Target, a DUF2299 domain-containing protein from Methanobrevibacter woesei: MSMEQNIQNWLIEEGLLKEKANDPNANFHYVINYPDKNNMDVVQPKGKNDLIIIGCGTQVSSEHIQLMNESSKSEKEEFLWELRFGLNNLLLDFQINVDTNNNLNQFIITDNIFEDGLTKNSLIKTINKIFKAKLLCIWLIEKYFGSTTKSNFDIPEINDSMFV

Starting design, a 69-residue minibinder: QLEYYDNDANSYIFAYLALRLPLRRLAEESGGKEDDEEIVKKVVAIFKGNEEFKKNPKQYKEILRSLLQ

Here is the predicted structure of the unmutated complex.
């Protein structure tokens, strides 16, 4: 059974599969939900036939961006370094996208699974690890710039499920 | 970040997710009333000063066009 067929079956078995994306730059690209309403992507980029990438992108809410913008430069710099160290210590790949005022606008977290390490166990554990890394980022944002009563667990995923 | 295995594979998914997030938000805010060109213009403006966009603007534009299909 192909790598794609195994992945699709495992995602269906665990109730994670949301849709198959039409992505001309991928051999296959699945959008999943884990946990509920939190989108992640499982993709094999075209020409990369021996691996898959699991990814989770998060848009920071305009409310949090404004709170960051009102904070001191040194506080923002300390936050960004803590974010980088936290993600790197989890041995994950990431991209941090900031605006011209050094406010975090997006963060994207990924991890690879090569074909010889691909099992249902490695797939599901990687998905969970990336979600926990997203929680790390959310909690750091709240630690440095404050939280609202709605934002503790729900804002990055529920109020604007694609946006933080 | 890491310089082994497929850094090119990460480049694609980083750009893909970076573009999909604001594109989806802007499309939702318009209620489907803005045409694709107006949405593209707004997304490009968001990334104008972005260092990753500057490194490979062709990849970003290609992904953006595919997301609008």
């Amino acid at each position: 059974m192909s790598m794609e067929q195994n992945i699709q079956n495992w995602l269906i078995e665990e109730g994670l599969l949301k849709e198959k994306a039409n992505d001309p730059n991928a051999n296959f690209h699945y959008v999943i939900n884990y946990p509920d309403k939190n989108n992640m992507d499982v993709v094999q980029p075209k020409g990369k036939n021996d691996l898959i990438i699991i990814g989770c992108g998060t848009q920071v809410s305009s409310e949090h961006i404004q709170l960051m913008n009102e904070s001191s430069k040194s506080e923002k710099e300390e936050f960004l370094w803590e974010l980088r160290f936290g993600l790197n210590n989890l041995l994950l790949d990431f991209q941090i996208n900031v605006d011209t005022n050094n406010n975090l606008n997006q963060f994207i977290i990924t991890d690879n699974i090569f074909e010889d390490g691909l099992t249902k166990n490695s797939l599901i554990k990687t998905i969970n690890k990336i979600f926990k890394a997203k929680l790390l980022c959310i909690w750091l944002i709240e630690k440095y710039f404050g939280s609202t009563t709605k934002s503790n667990f729900d804002i990055p995923e529920i109020n604007d499920s694609m946006f933080v | 970040q890491l310089e082994y295995y497929d850094n090119d594979a990460n480049s694609y998914i980083f750009a893909y997710l970076a573009l999909r997030l604001p594109l989806r938000r802007l499309a939702e805010e318009s209620g489907g009333k803005e045409d694709d060109e107006e949405i593209v213009k707004k997304v490009v403006a968001i990334f104008k000063g972005n260092e990753e966009f500057k490194k490979n603007p062709k990849q970003y534009k290609e992904i953006l066009r595919s997301l609008l299909q």

The site was a surface of target strands bordered by loops. Along the binder's first helix, Ile13, Phe14, Leu17 and Leu21 covered these strands, while Asn10, Tyr12 and Arg20 reached the target's Asp93, Asp23 and Asp41, respectively. All structures and binding outcomes here were computed rather than measured. Each candidate was built from, and compared with, the best design so far, called the working design.

With Y5E, N10E and Y16R, the binder's engagement with the target was predicted to be impaired. Position 5 left target Phe114, and position 10 exchanged hydrogen bonds to target Asp93 and Thr110 for a negative charge beside Asp93. Arg16 gained a salt bridge to target Asp23, and the pose shifted. Repulsion between the acids was a plausible cause.

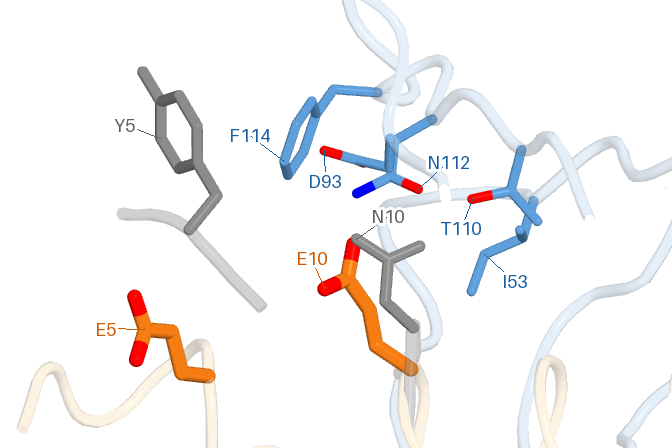
N10E and Y5E near target Ile53, Asp93, Thr110, Asn112 and Phe114, with old side chains gray, new ones orange and target residues blue. Each close-up shows one of several predicted models, with close polar atoms joined by dashes; the description keeps to bonds found in a majority of the models.

In the Q1H and F14M candidate, modelled recognition of the target about equalled that of the working design. Position 1 made no lasting contact. Flexible, hydrophobic methionine covered the same target patch as phenylalanine (Asp93, Phe94, Gln95, Ile108 and Thr110), suggesting that a ring was not essential.

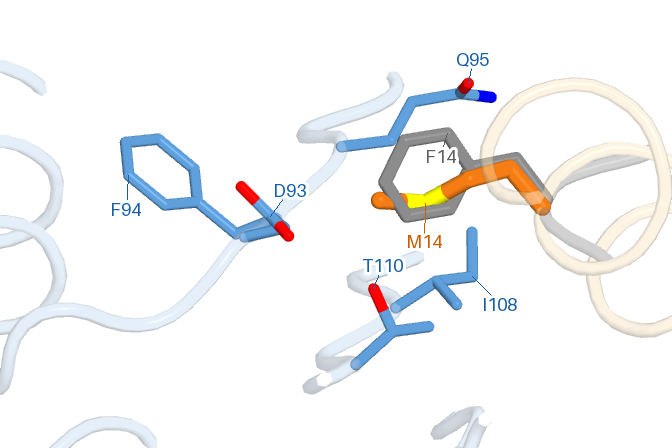
F14M near target Asp93, Phe94, Gln95, Ile108 and Thr110.

In silico, the affinity of the Y16W and E52A candidate declined. Tryptophan lay against target His29 as tyrosine had, and position 52, in the third helix, still only grazed target Gln95. The contacts did not explain the decline.

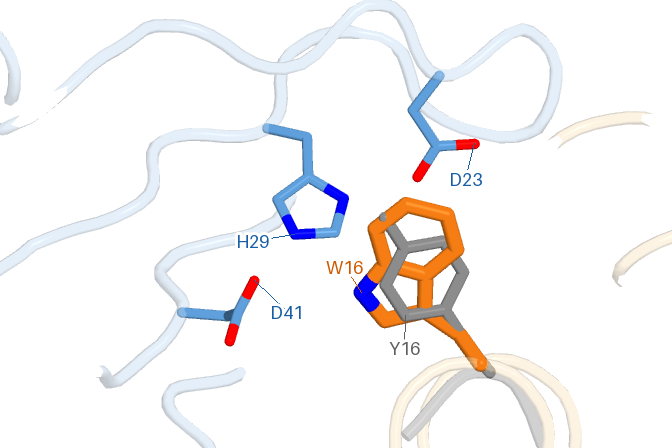
Y16W near target Asp23, His29 and Asp41.

The D6E and A18Q mutations reduced predicted affinity. Loop position 6 lost its faint contact with target Lys48 and Leu51. Gln18 kept the backbone hydrogen bond to target Gln106, added bonds to Gln95 and Asn97, and pressed against Gln106 and Ile108. Burying a polar group costs it its water, which the new bonds may not have repaid.

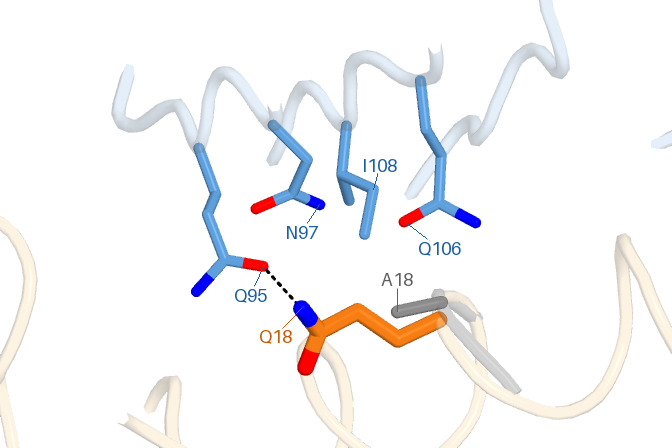
A18Q near target Gln95, Asn97, Gln106 and Ile108.

In the Y16H and R20N candidate, the binder's computed hold was far weaker. His16 stayed against target His29, but short, neutral Asn20 lost the salt bridge to target Asp41. Binder Asn10 also let go of target Asp93 and Thr110. These polar losses probably outweighed the packing gained elsewhere.

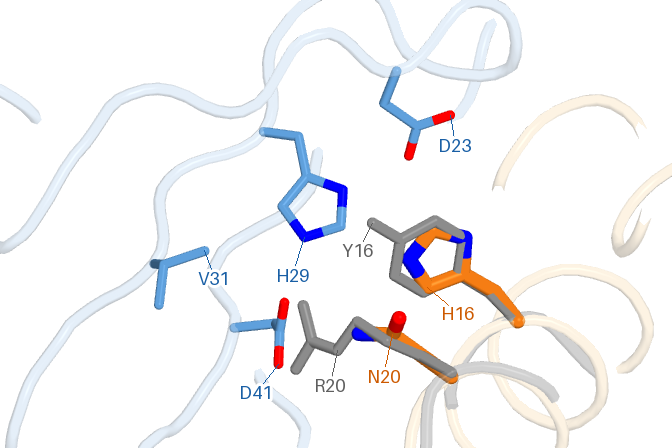
Y16H and R20N near target Asp23, His29, Val31 and Asp41.

After L21Y and R25S, binding was predicted to be reduced. Leu21 had lain over target Gly57, Thr58 and Gln59, whereas tyrosine met Gln59 and Phe163 in a shifted pose. Position 25 had no stable contact either way, so the likelier problem was a ring that fitted leucine's place poorly.

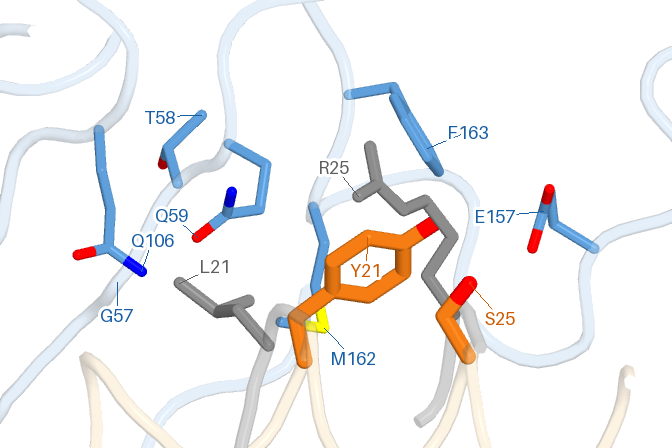
L21Y and R25S near target Gly57, Thr58, Gln59, Gln106, Glu157, Met162 and Phe163.

With I13F and P22L, engagement was expected to suffer. Phe13 kept target Val43 and Ile53 and spread to Asp41, Gly55 and Thr110, while position 22 remained peripheral. Binder Asn10, however, lost its hydrogen bonds to target Asp93 and Thr110, perhaps because the larger ring disturbed this neighbour one helical turn away.

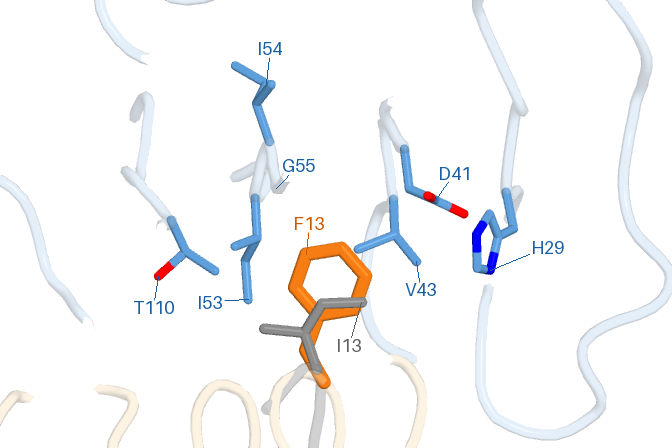
I13F near target His29, Asp41, Val43, Ile53, Ile54, Gly55 and Thr110.

In the Y5I and E52Q candidate, predicted recognition was about level with the working design, still the starting sequence. Position 5 moved from target Phe114 to Gln95, binder Tyr4 picked up target Phe94, and position 52 still skimmed target Gln95. The binder's opening loop seemed able to exchange partners at little cost.

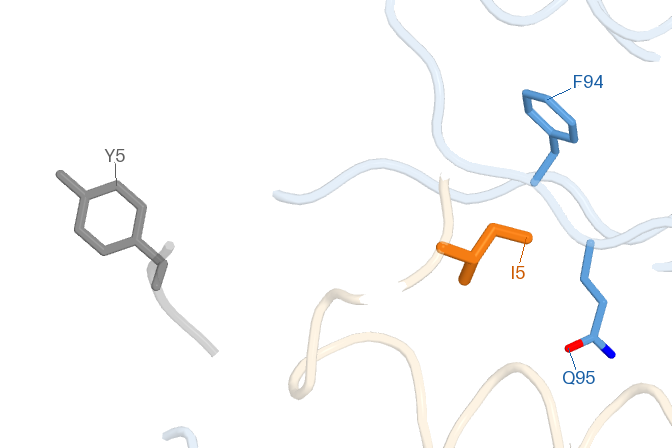
Y5I near target Phe94 and Gln95, with the old binder laid onto the new pose.

In silico, the affinity of the P22S and S66N candidate improved, and it became the working design. Pro22 had only brushed target Gln59 and Gln106, whereas serine formed a hydrogen bond to Gln106. Position 66, in the fourth helix, eased away from target Pro24. Binder Leu17, Leu21 and Gln59 gained packing against target Asp41, Gln106 and Asn25, respectively. Replacing a rigid proline may have helped the first helix settle, although neither mutation was tested alone.

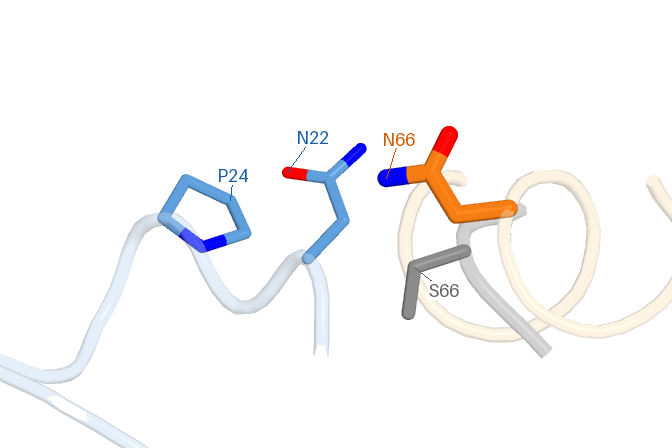
S66N near target Asn22 and Pro24, with the old binder laid onto the new pose.

The S22P, E34D and N66R mutations sharply reduced predicted affinity. Restoring proline removed that position's hydrogen bond to target Gln106, the pose shifted, and the recent packing against target Asp41 and Asn25 disappeared. Position 34 stayed out of contact. Arg66 gained packing against target Pro24 and a salt bridge to Asp23, apparently too little to compensate.

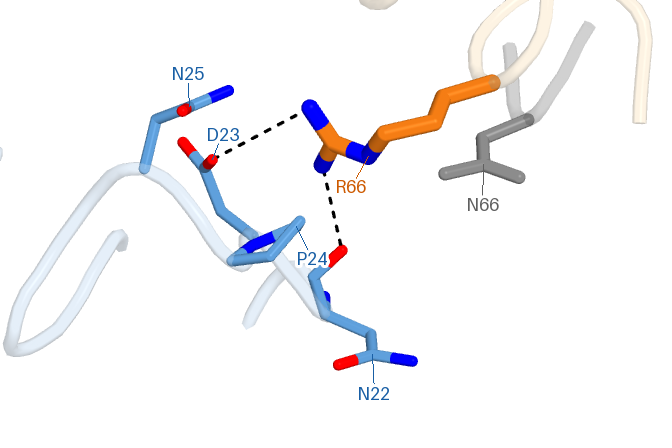
N66R near target Asn22, Asp23, Pro24 and Asn25.

In the F14Y and L21M candidate, the modelled hold was essentially unchanged. Tyr14 gave up target Asp93 but formed a hydrogen bond to the backbone of Phe94. Met21 kept leucine's partners and added target Ile108. Both seemed to be adequate substitutes, but neither was carried forward.

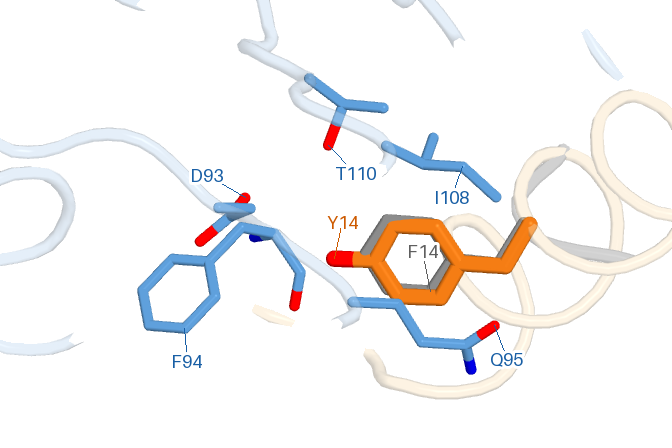
F14Y near target Asp93, Phe94, Gln95, Ile108 and Thr110.

After F14L and Y16D, predicted binding was greatly reduced. Leu14 reached only target Gln95 and Ile108, and Asp16 replaced packing against target His29 with a like charge near Asp23. Binder Arg20 lost its salt bridge to target Asp41, and binder Arg24 its hydrogen bond to target Asn39. Both poorer coverage and repulsion could have contributed.

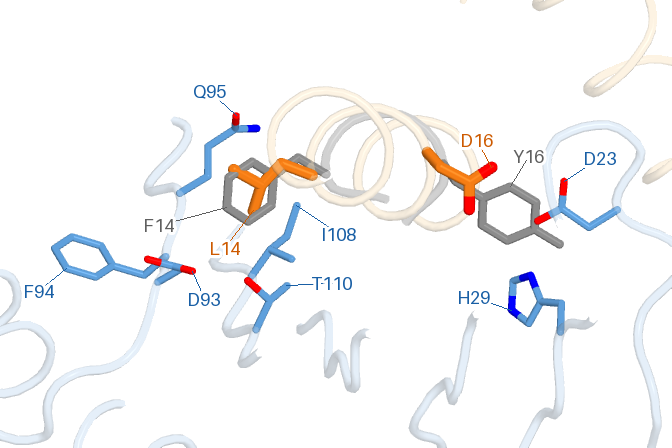
F14L and Y16D near target Asp23, His29, Asp93, Phe94, Gln95, Ile108 and Thr110.

With R20F, L21F and R25G, engagement was predicted to be severely impaired. The binder could not be placed reliably, so its new contacts were unknown. The mutations removed the charge that paired with target Asp41, enlarged the side chain over Gly57, and replaced an arginine touching target Gln59 with glycine, which tends to loosen helices. Any of these might have mattered.

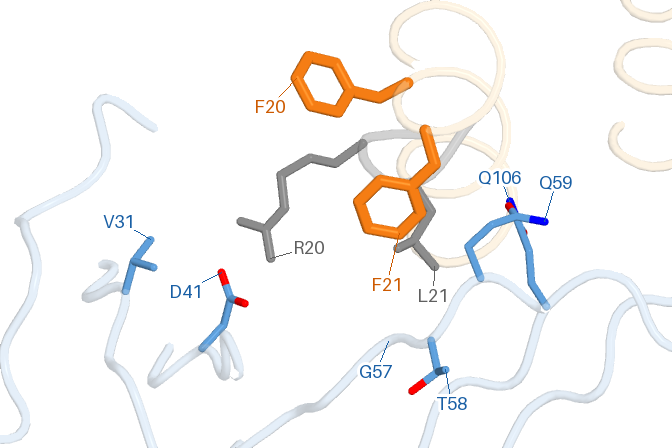
L21F and R20F near target Val31, Asp41, Gly57, Thr58, Gln59 and Gln106, with the candidate laid onto the earlier design's pose.

In the A18L and L21V candidate, computed recognition was far poorer than in the working design. Leu18 leaned on target Gln106, but the hydrogen bonds to that residue from binder positions 18 and 22 were gone. The shorter Val21 lost target Thr58 and Gln106. Together, the mutations appeared to spoil the fit around this glutamine.

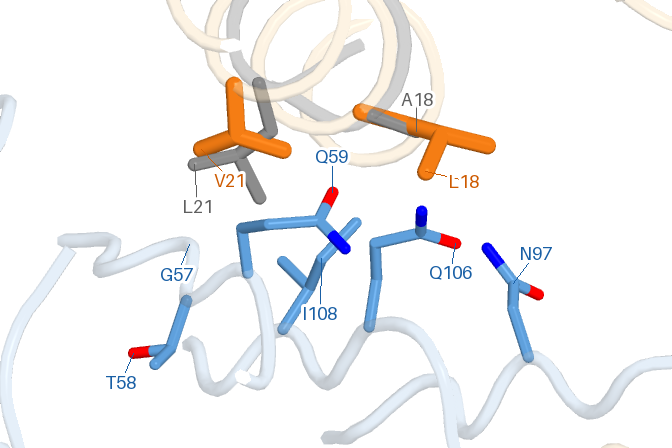
L21V and A18L near target Gly57, Thr58, Gln59, Asn97, Gln106 and Ile108.

In silico, the affinity of the Y5E, A9P and N66V candidate improved, making it the working design. Position 5 lost a marginal contact with target Asp93. Ala9 had rested on target Lys48, whereas proline lightly touched Pro45, Lys48, Ile53 and Asn112. Val66 settled against target Pro24, and binder Asn50 gained a hydrogen bond to target Asn97, though binder Gln59 left target Asn25. Valine plausibly suited the nonpolar Pro24 ring, and proline often fits near the start of a helix, but no single mutation could be credited.

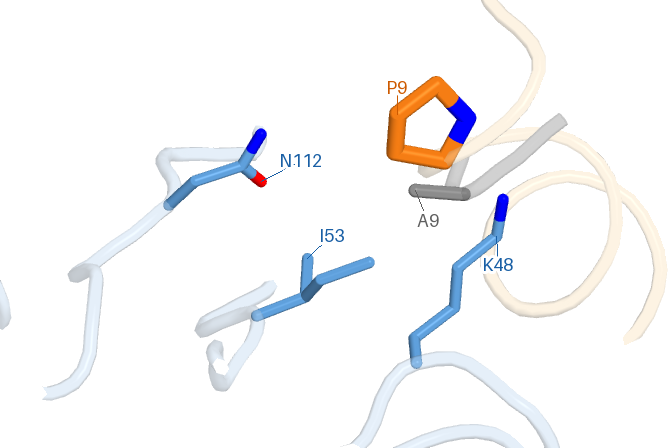
A9P near target Lys48, Ile53 and Asn112.

The P9R and L17F mutations lowered predicted affinity. Arg9 lay against target Leu51 and Asn112, and Phe17 added target Gly57 to leucine's partners. Meanwhile, binder Arg24 and Asn50 lost their hydrogen bonds to target Asn39 and Asn97. The extra bulk may have bought local packing at the expense of the wider fit.

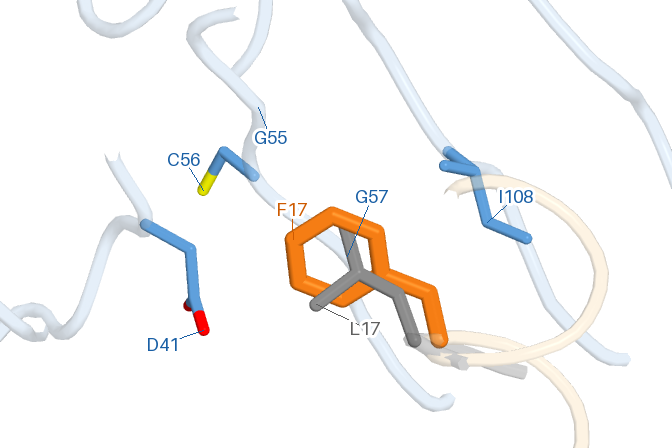
L17F near target Asp41, Gly55, Cys56, Gly57 and Ile108.

In the I13V and Y16R candidate, the computed hold was about the same. Valine kept target Val43 and Ile53, while arginine kept target His29 and added a salt bridge to Asp23. Since Y16R was tolerated here and Y5E was already in the working design, N10E became the likeliest cause of the first candidate's decline.

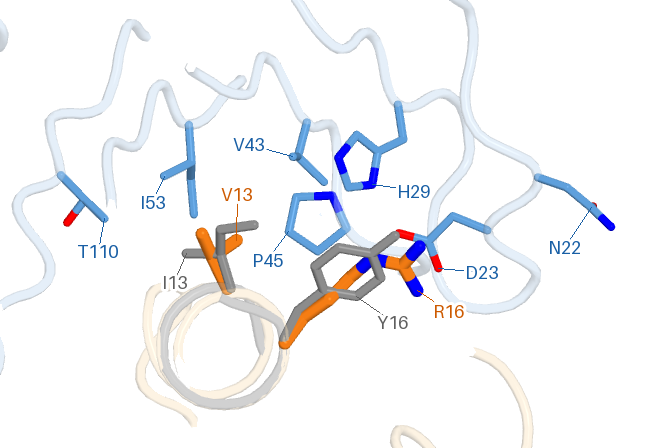
I13V and Y16R near target Asn22, Asp23, His29, Val43, Pro45, Ile53 and Thr110.

After E3P and I13V, predicted binding was roughly unchanged. Position 3 remained off the interface, and Val13 again preserved contact with target Val43 and Ile53. A slightly smaller branched side chain seemed sufficient for this hydrophobic patch.

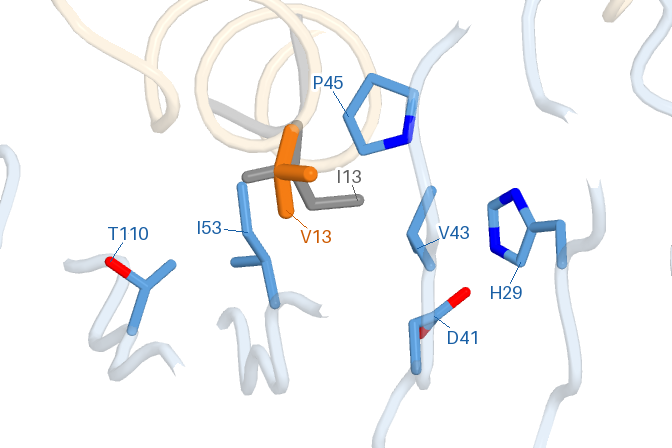
I13V near target His29, Asp41, Val43, Pro45, Ile53 and Thr110.

With Y4D and A18G, engagement was expected to be preserved. Position 4 had no persistent contact before or after. Gly18 retained the backbone hydrogen bond to target Gln106, suggesting that alanine's methyl group contributed little. The working design stayed as it was.

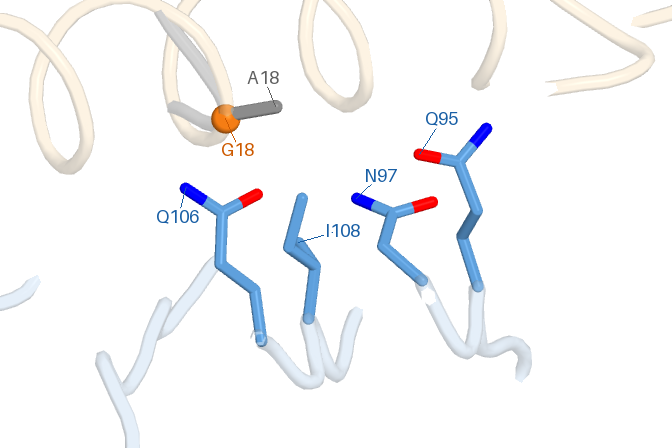
A18G near target Gln95, Asn97, Gln106 and Ile108.

The best design overall carried Y5E, A9P, P22S and S66V relative to the start, and was predicted to bind far better, with a confidently modelled interface.

Final design: QLEYEDNDPNSYIFAYLALRLSLRRLAEESGGKEDDEEIVKKVVAIFKGNEEFKKNPKQYKEILRVLLQ

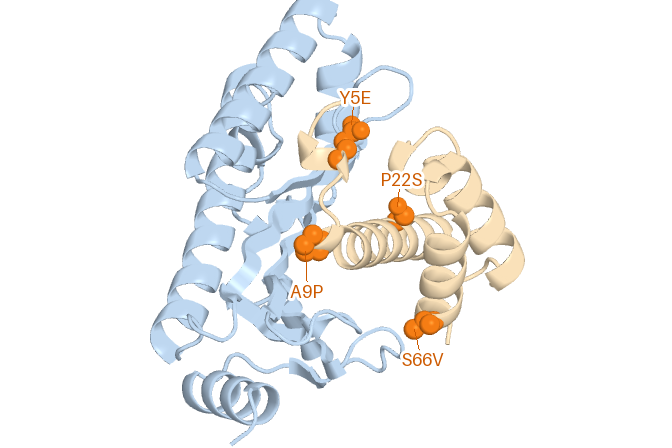
The final complex, with the target pale blue, the binder pale orange and side chains that differ from the start as orange spheres.

The predictions favored an interface carried by the binder's first helix, with a closely fitted hydrophobic face. That meant isoleucine or valine at 13 against target Val43 and Ile53, and phenylalanine, tyrosine or methionine at 14 across target Phe94, Gln95, Ile108 and Thr110. It also meant leucine at 17 over target Gly55, and leucine or methionine at 21 along target Gly57 to Gln59.

Around that face, they favored asparagine at 10 for target Asp93 and Thr110, tyrosine at 12 for Asp23, tyrosine or arginine at 16 for His29, and arginines at 20 and 24 for Asp41 and Asn39, although positions 12 and 24 were never varied. Target Gln106 was best served by alanine or glycine at 18 and serine at 22. Proline at 9 and valine at 66 accompanied a further predicted gain.

They disfavored candidates that set acids beside target Asp23 or Asp93, gave up binder Arg20, enlarged positions 13, 17 or 18, or put an aromatic ring or valine at 21. Because mutations always came in groups, these preferences remained inferences, but added packing repeatedly failed to help when existing hydrogen bonds were lost.